The target was a type II toxin-antitoxin system HicA family toxin from Nostocales.

Target sequence: MPKKIRELKAILQKAGFVYRPGKGSHTFWTHPLIPDEPVTIAGKDGDDARRYLEKQVNRVLEKLEEIENQKEIEEEQ

Starting minibinder sequence: GLFSPAERAHKEMMVRSWAVLIEELDEPMRQTAAHPGSPGARRALAGLRRDRRDFRSFALELLRELRADQ

Backbone model:
């Protein structure tokens, strides 16, 4: 089942993304560790998220995880 | 110009994010268009076209604002 738009927003917020207001039903999310990769969430909170949005959110979360893992390795050395 | 550097950076970031989404829509639109013939497939394609139109419209509007503020 597709996630709701509000669930994608909650996932981003929990991961440390910072909300910024956008236009219409679009909201913008940035993370200090990947400032070059903003995420736009299009849709109202009660809407089902489209697959391309879910894939984009998953991709950016994977990148954040890679960065956090790299930092742990560097701190242990 | 009237925008602060932070306001300009935020607006530029929104334009970048919409441009990325426009590019990301190419494949799902091709895939949806290649399997027509159901009301569900038609609704899905219409939704993707609307999303692309909205992203493009907002990005162009904001680009005009950024250019006018120079």
């Amino acid at each position: 089942m597709p996630k709701k738009i509000r669930e994608l927003k909650a996932i981003l917020q929990k991961a440390g993304f910072v909300y910024r207001p956008g236009k219409g039903s679009h909201t913008f999310w940035t993370h200090p560790l990947i400032p070059d990769e903003p995420v736009t969430i299009a849709g109202k909170d009660g809407d089902d998220a489209r697959r391309y949005l879910e894939k984009q959110v998953n991709r950016v979360l994977e990148k954040l995880e890679e960065i956090e893992n790299q930092k742990e390795i560097e701190e242990e050395q | 110009g009237l925008f602060s550097p932070a306001e300009r950076a935020h607006k530029e970031m929104m334009v970048r994010s919409w441009a990325v989404l426009i590019e990301e829509l190419d494949e799902p639109m091709r895939q949806t268009a290649a399997h027509p013939g159901s009301p569900g497939a038609r609704r899905a394609l219409a939704g993707l076209r609307r999303d692309r139109r909205d992203f493009r419209s907002f990005a162009l509007e904001l680009l005009r604002e950024l250019r006018a503020d120079q």

All structures and binding outcomes described here were computed predictions rather than measurements.

## Candidate 1

Mutation p.Leu21Phe replaced a leucine in binder helix 1 that lay against target Thr40 and Tyr52. The variant was predicted to perform far worse than the starting design, which served as the template until bettered. No reliable binding mode emerged, possibly because the site accommodated a rigid ring poorly.

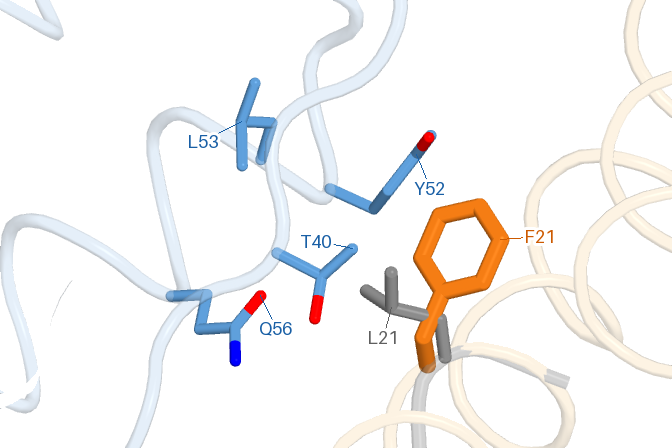
Binder p.Leu21Phe, with the old side chain in gray, the new in orange, and target Thr40, Tyr52, Leu53 and Gln56 in blue. The close-ups each come from a single predicted structure, whose polar contacts are dashed; some don't hold up in repeat predictions, and the text doesn't count them.

## Candidate 2

In helix 1, p.His10Glu+p.Trp18Phe replaced a histidine hydrogen-bonded to target Arg20 and the Pro21 backbone, and a tryptophan contacting target Lys23, His26 and Phe28. Relative to the template, the pair made the predicted interaction much weaker. The binder could not be placed reliably. Losing the tryptophan's hydrogen bond to His26 may have contributed, but the mutations were not separated.

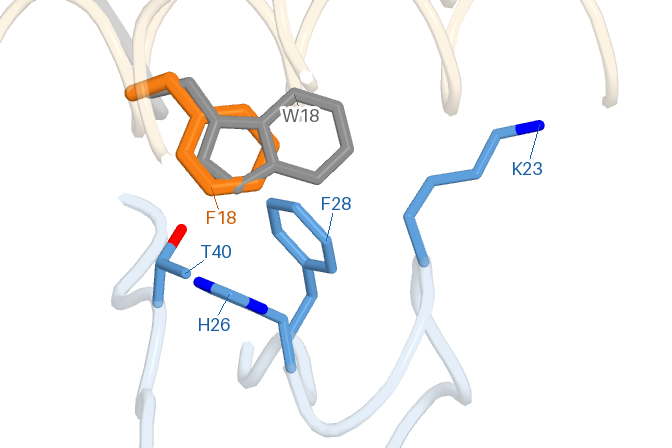
Binder p.Trp18Phe with target Lys23, His26, Phe28 and Thr40.

## Candidate 3

The pair p.Leu25Gly+p.Asp51Ala changed a helix 1 leucine touching target Tyr52 and a helix 2 aspartate that hydrogen-bonded to that tyrosine and formed a salt bridge with target Arg50. With both present, the binder's modelled hold loosened greatly. Its position became uncertain, perhaps because both mutations removed support from Tyr52. Glycine also tends to destabilize helices.

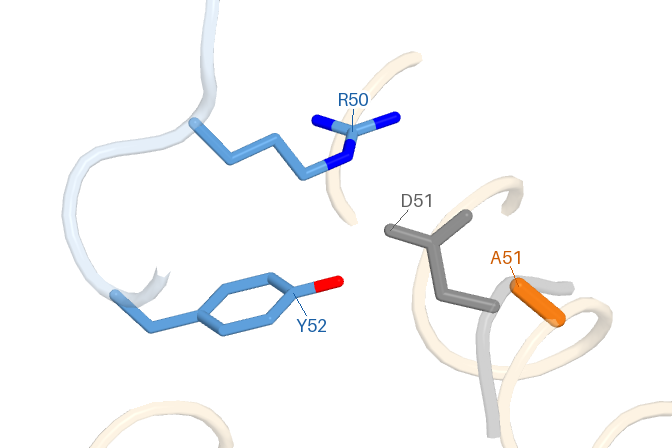
Binder p.Asp51Ala, overlaid on the template's pose, with target Arg50 and Tyr52.

## Candidate 4

In p.Leu25Lys+p.Phe55Trp, the leucine beside target Tyr52 changed along with a helix 2 phenylalanine contacting target His26, Ala42 and Tyr52. This variant performed far worse than the template in the prediction. No dependable complex resulted; either charge at a hydrophobic contact or the larger ring could have been responsible.

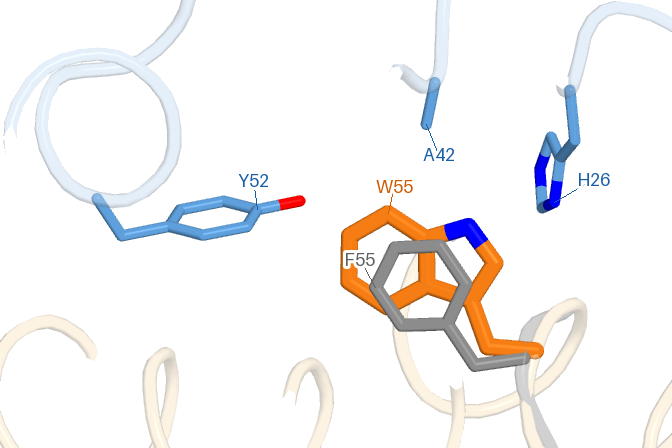
Binder p.Phe55Trp, overlaid on the template's pose, with target His26, Ala42 and Tyr52.

## Candidate 5

Mutation p.Leu21Arg put a long, charged side chain where leucine met target Thr40 and Tyr52. It made the computed interaction much weaker than the template's. The binding mode was unresolved, plausibly reflecting the cost of burying charge at a site suited to leucine.

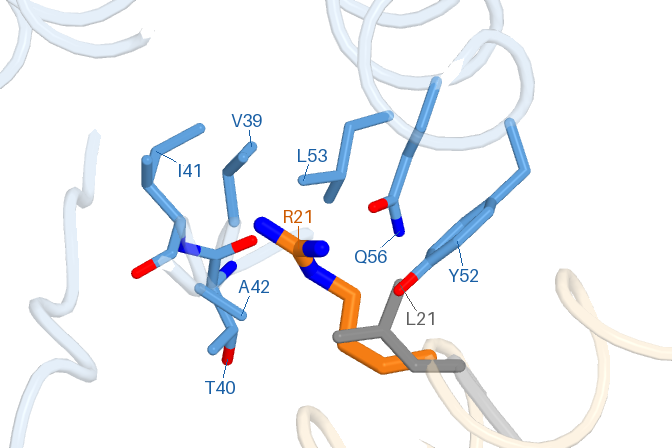
Binder p.Leu21Arg, overlaid on the template's pose, with target residues including Thr40, Tyr52 and Gln56.

## Candidate 6

The pair p.His10Gln+p.Asp51Trp replaced the histidine bonded to target Arg20 and Pro21 and the aspartate bonded to target Arg50 and Tyr52. With these mutations, the binder's hold was expected to loosen sharply. New contacts could not be assigned. Exchanging a small carboxylate for a bulky ring was a plausible cause, although an effect at position 10 was not excluded.

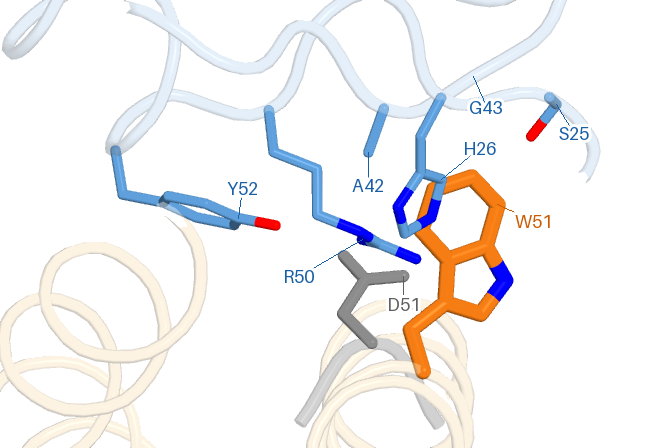
Binder p.Asp51Trp, overlaid on the template's pose, with target residues including His26, Ala42, Arg50 and Tyr52.

## Candidate 7

Mutation p.Phe58Tyr added a hydroxyl to a helix 2 ring resting against target Lys23 and His26. Predicted performance was on par with the template, which was kept. Tyrosine touched the same residues, and binder Leu21 gained contact with target Leu53. The hydroxyl apparently added little.

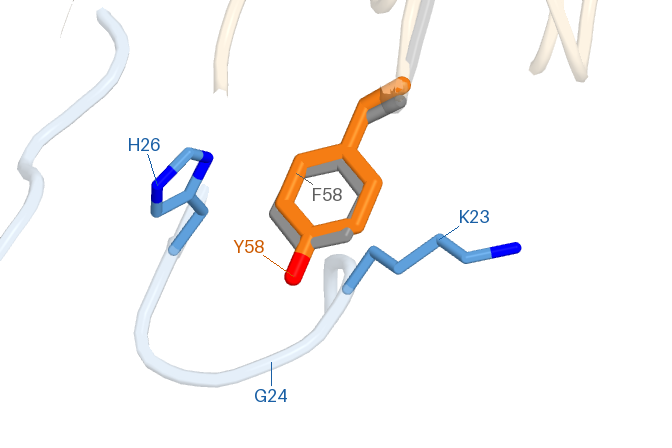
Binder p.Phe58Tyr with target Lys23, Gly24 and His26.

## Candidate 8

Mutation p.Pro28Glu replaced a helix 1 proline that only grazed target Tyr52. It made the predicted interaction much stronger, and this candidate became the template.

Glu28 lay against target Arg51 and hydrogen-bonded to the backbone of Arg51 and Tyr52. A carboxylate accepts hydrogen bonds from backbone amides well, so it probably anchored this part of the binder; removing proline may also have regularized the helix. Elsewhere, binder Met13 reached target Asp36, Met14 reached target Pro38, and Trp18 hydrogen-bonded to target Thr40. Binder His10 and Ser17 lost contact with target Arg20 and Phe28, respectively.

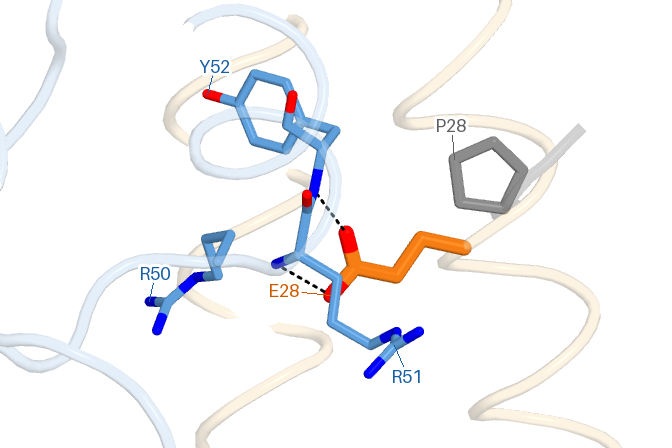
Binder p.Pro28Glu with target Arg50, Arg51 and Tyr52.

## Candidate 9

Mutation p.Asp54Leu changed a helix 2 aspartate adjoining target His26. With leucine present, the modelled hold loosened. Leu54 only skimmed target His26 and Ala42, while binder Phe55 lost target His26 and Phe58 lost target Lys23. These losses may have outweighed the relief of a like-charge approach between binder Arg50 and target Arg50.

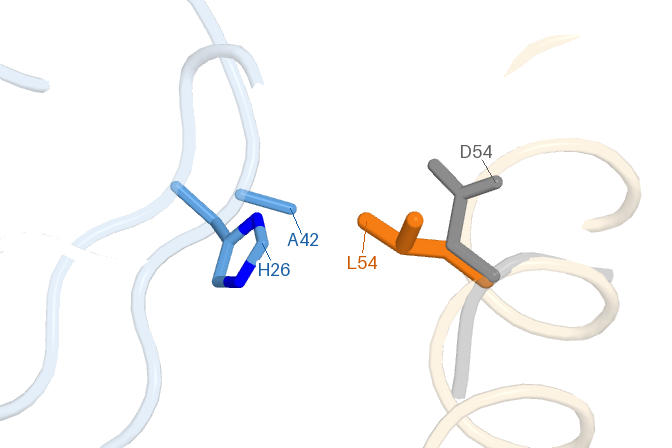
Binder p.Asp54Leu with target His26 and Ala42.

## Candidate 10

In helix 2, p.Phe58Met+p.Glu61Asp replaced the ring against target Lys23 and His26 and a glutamate salt-bridged to Lys23. The variant was predicted to perform about as well as the template and was not adopted. Met58 touched only His26 and Asp61 kept the salt bridge, suggesting a tolerant region.

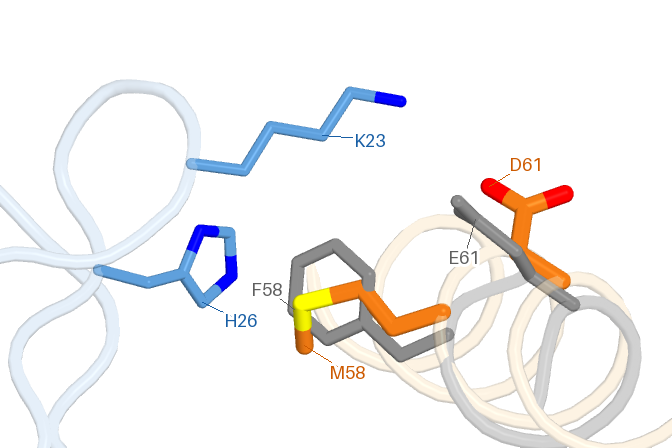
Binder p.Phe58Met+p.Glu61Asp with target Lys23 and His26.

## Candidate 11

Mutation p.Leu21Phe was applied to the Glu28 template, where Leu21 contacted target Tyr52 and Gln56. It made the computed interaction weaker. The ring kept both partners and added target Val39 and Thr40, but binder Trp18 lost its packing against Thr40, and binder Phe55 parted from target His26 and Ala42. The extra bulk seemingly displaced its neighbors.

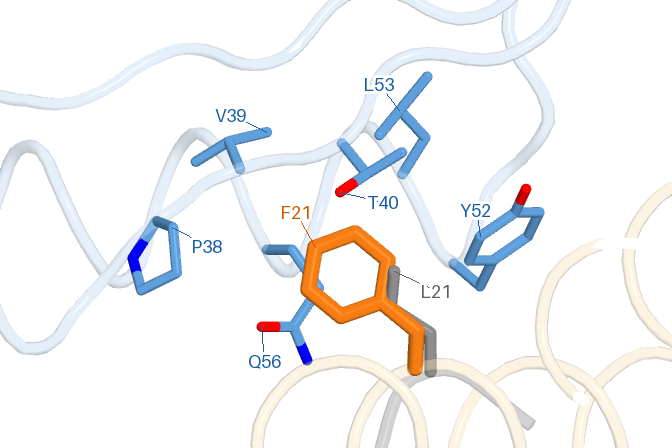
Binder p.Leu21Phe with target residues including Val39, Thr40, Tyr52 and Gln56.

## Candidate 12

Mutation p.Trp18Phe replaced the indole that lay against target Phe28 and Thr40 and hydrogen-bonded to the latter. With this change alone, the predicted hold loosened greatly. Phe18 still touched both residues but lacked a ring NH, suggesting that the hydrogen bond, or the broader indole surface, mattered.

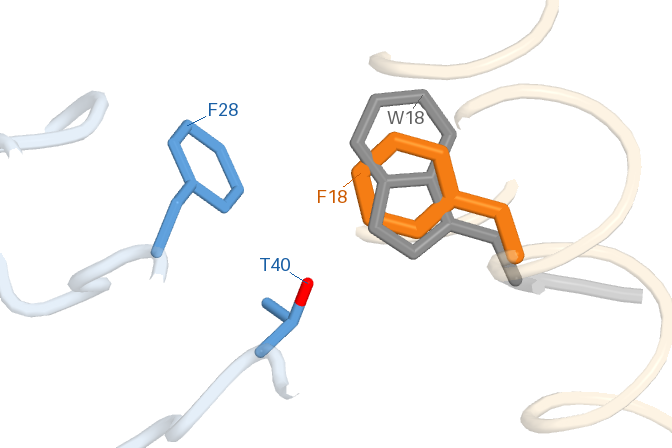
Binder p.Trp18Phe with target Phe28 and Thr40.

## Candidate 13

The pair p.Trp18Ser+p.Glu24Tyr changed the tryptophan at target Phe28 and Thr40 and a helix 1 glutamate salt-bridged to target Arg59. The variant was predicted to perform worse than the template. Ser18 scarcely reached Thr40, whereas Tyr24 lay along target Tyr52, Lys55, Gln56 and Arg59, and binder His10 and Met13 met target Phe28. These contacts may have partly offset the missing indole and salt bridge, though neither mutation was isolated.

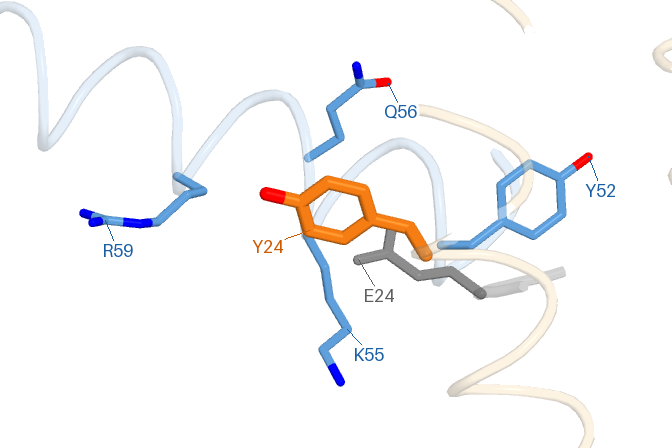
Binder p.Glu24Tyr with target Tyr52, Lys55, Gln56 and Arg59.

## Candidate 14

Mutation p.Asp51Leu replaced the aspartate that touched and hydrogen-bonded to target Tyr52. Relative to the template, it made the modelled interaction much weaker. No trustworthy placement was obtained. Because leucine is of similar size but nonpolar, the carboxylate was probably the important feature.

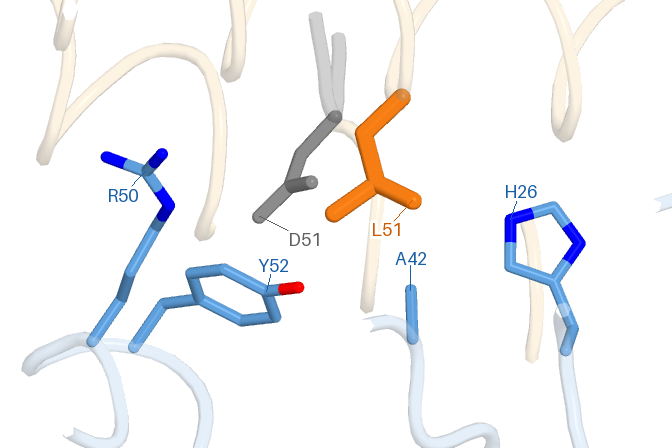
Binder p.Asp51Leu with target His26, Ala42, Arg50 and Tyr52.

## Candidate 15

The pair p.Leu25Glu+p.Glu28Lys altered the leucine against target Tyr52 and the glutamate bonded to the target backbone at Arg51 and Tyr52. With both present, the hold was expected to loosen severely. The complex was poorly defined. Lysine cannot accept hydrogen bonds as glutamate does, and Glu25 brought charge to a hydrophobic contact, so either could have contributed.

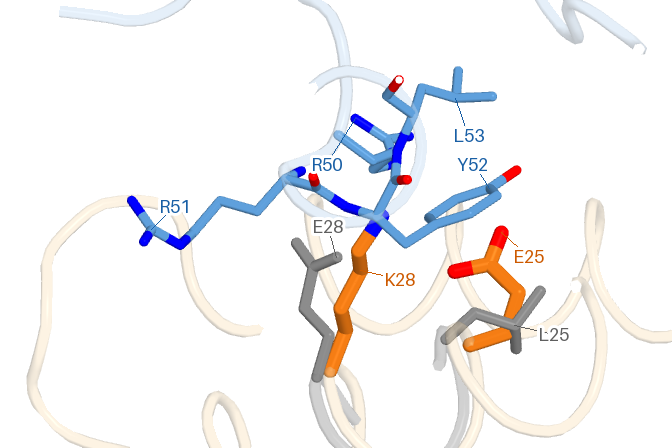
Binder p.Leu25Glu+p.Glu28Lys, overlaid on the template's pose, with target Arg50, Arg51, Tyr52 and Leu53.

## Candidate 16

Mutation p.Glu61Asp shortened the acidic side chain paired with target Lys23. Computed performance matched that of the template, which stayed in place. The salt bridge persisted, and binder Asp54 gained a hydrogen bond to target His26. Side-chain length appeared unimportant here.

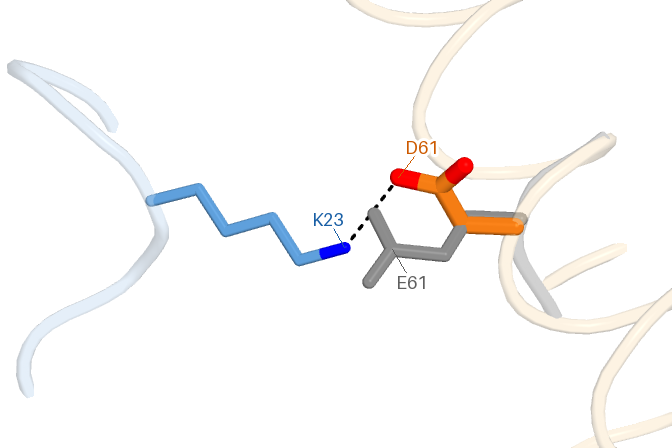
Binder p.Glu61Asp with target Lys23.

## Candidate 17

Mutation p.Phe58Ser exchanged the ring against target Lys23 and His26 for a small polar group. It made the predicted interaction neither stronger nor weaker and was not retained. Ser58 only brushed His26, and binder Asp54 lost its contact there, implying that this packing was dispensable.

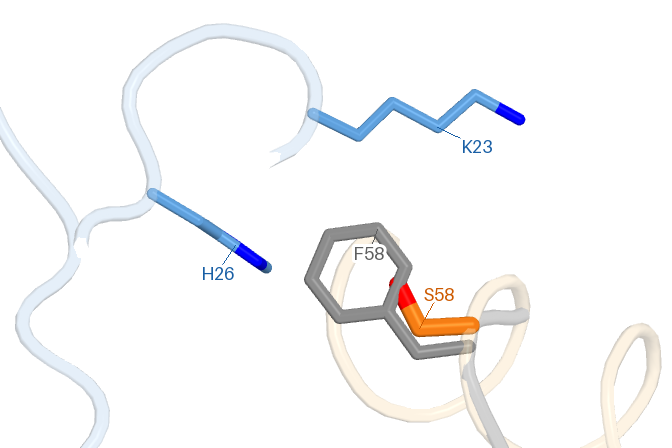
Binder p.Phe58Ser with target Lys23 and His26.

## Candidate 18

Mutation p.Glu28Ser replaced the glutamate bonded to the backbone of target Arg51 and Tyr52. With serine present, the modelled hold loosened greatly. Like the original proline, Ser28 hardly reached Tyr52. The benefit in candidate 8 therefore probably came from glutamate's own contacts more than from removing proline.

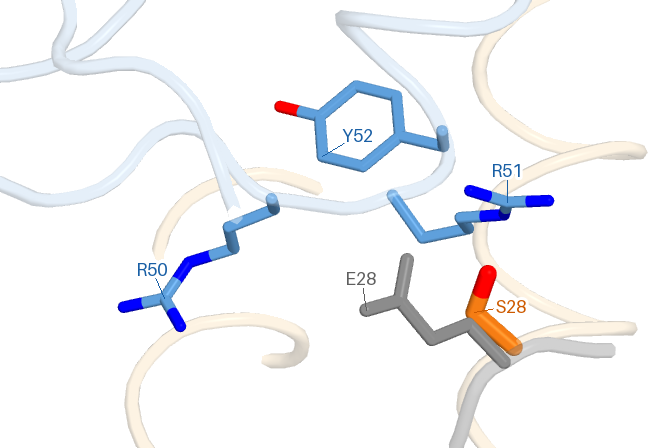
Binder p.Glu28Ser with target Arg50, Arg51 and Tyr52.

## Candidate 19

In helix 1, p.Met13Ala+p.Leu25Ile changed a methionine touching target Asp36 and Pro38 and the leucine against target Tyr52. The variant was predicted to perform better than the template and replaced it.

Both new residues kept their predecessors' partners. Binder His10 regained its hydrogen bond to target Arg20, while Trp18 lost packing with target Thr40, Phe55 lost target Ala42, and Glu61 lost its salt bridge to target Lys23. These contacts did not explain the gain, and neither mutation could be credited alone.

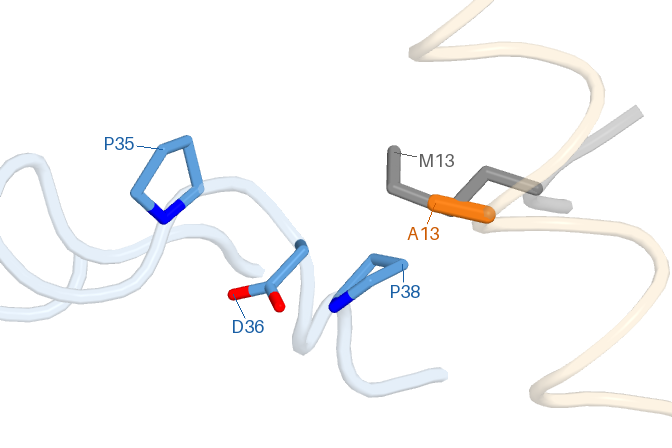
Binder p.Met13Ala with target Pro35, Asp36 and Pro38.

## Final design and target preferences

Candidate 19, carrying p.Met13Ala+p.Leu25Ile+p.Pro28Glu, was the best design and was predicted to bind far better than the start.

Final sequence: GLFSPAERAHKEAMVRSWAVLIEEIDEEMRQTAAHPGSPGARRALAGLRRDRRDFRSFALELLRELRADQ

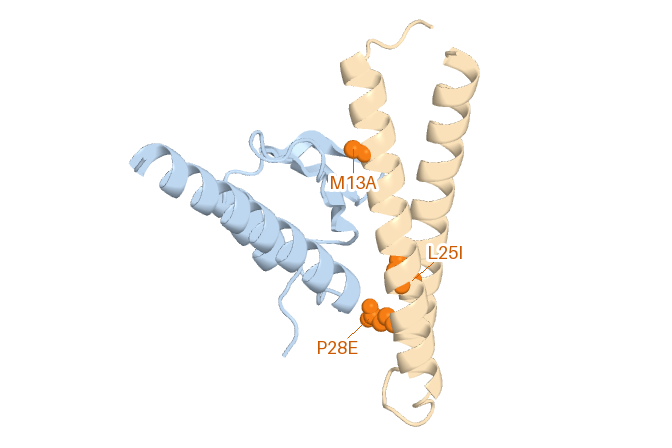
The final complex, with the target in pale blue, the binder in pale orange and side chains differing from the start as orange spheres.

The predictions favored a binder that surrounded target Tyr52: glutamate at position 28 to reach its backbone, aspartate at 51 to hydrogen-bond to it, and nonpolar packing from Leu21, leucine or isoleucine at 25, and Phe55. They also favored tryptophan at 18, lying against target Phe28 and hydrogen-bonding to Thr40. Binder position 58 tolerated varied side chains, 61 accepted either acid, and alanine sufficed at 13 alongside Ile25.

The predictions disfavored phenylalanine or arginine at binder position 21, phenylalanine at 18, proline or serine at 28, and leucine at 51 or 54. Glycine or charge at 25, lysine at 28 and tryptophan at 55 also appeared best avoided, although these were examined only in combination with other mutations.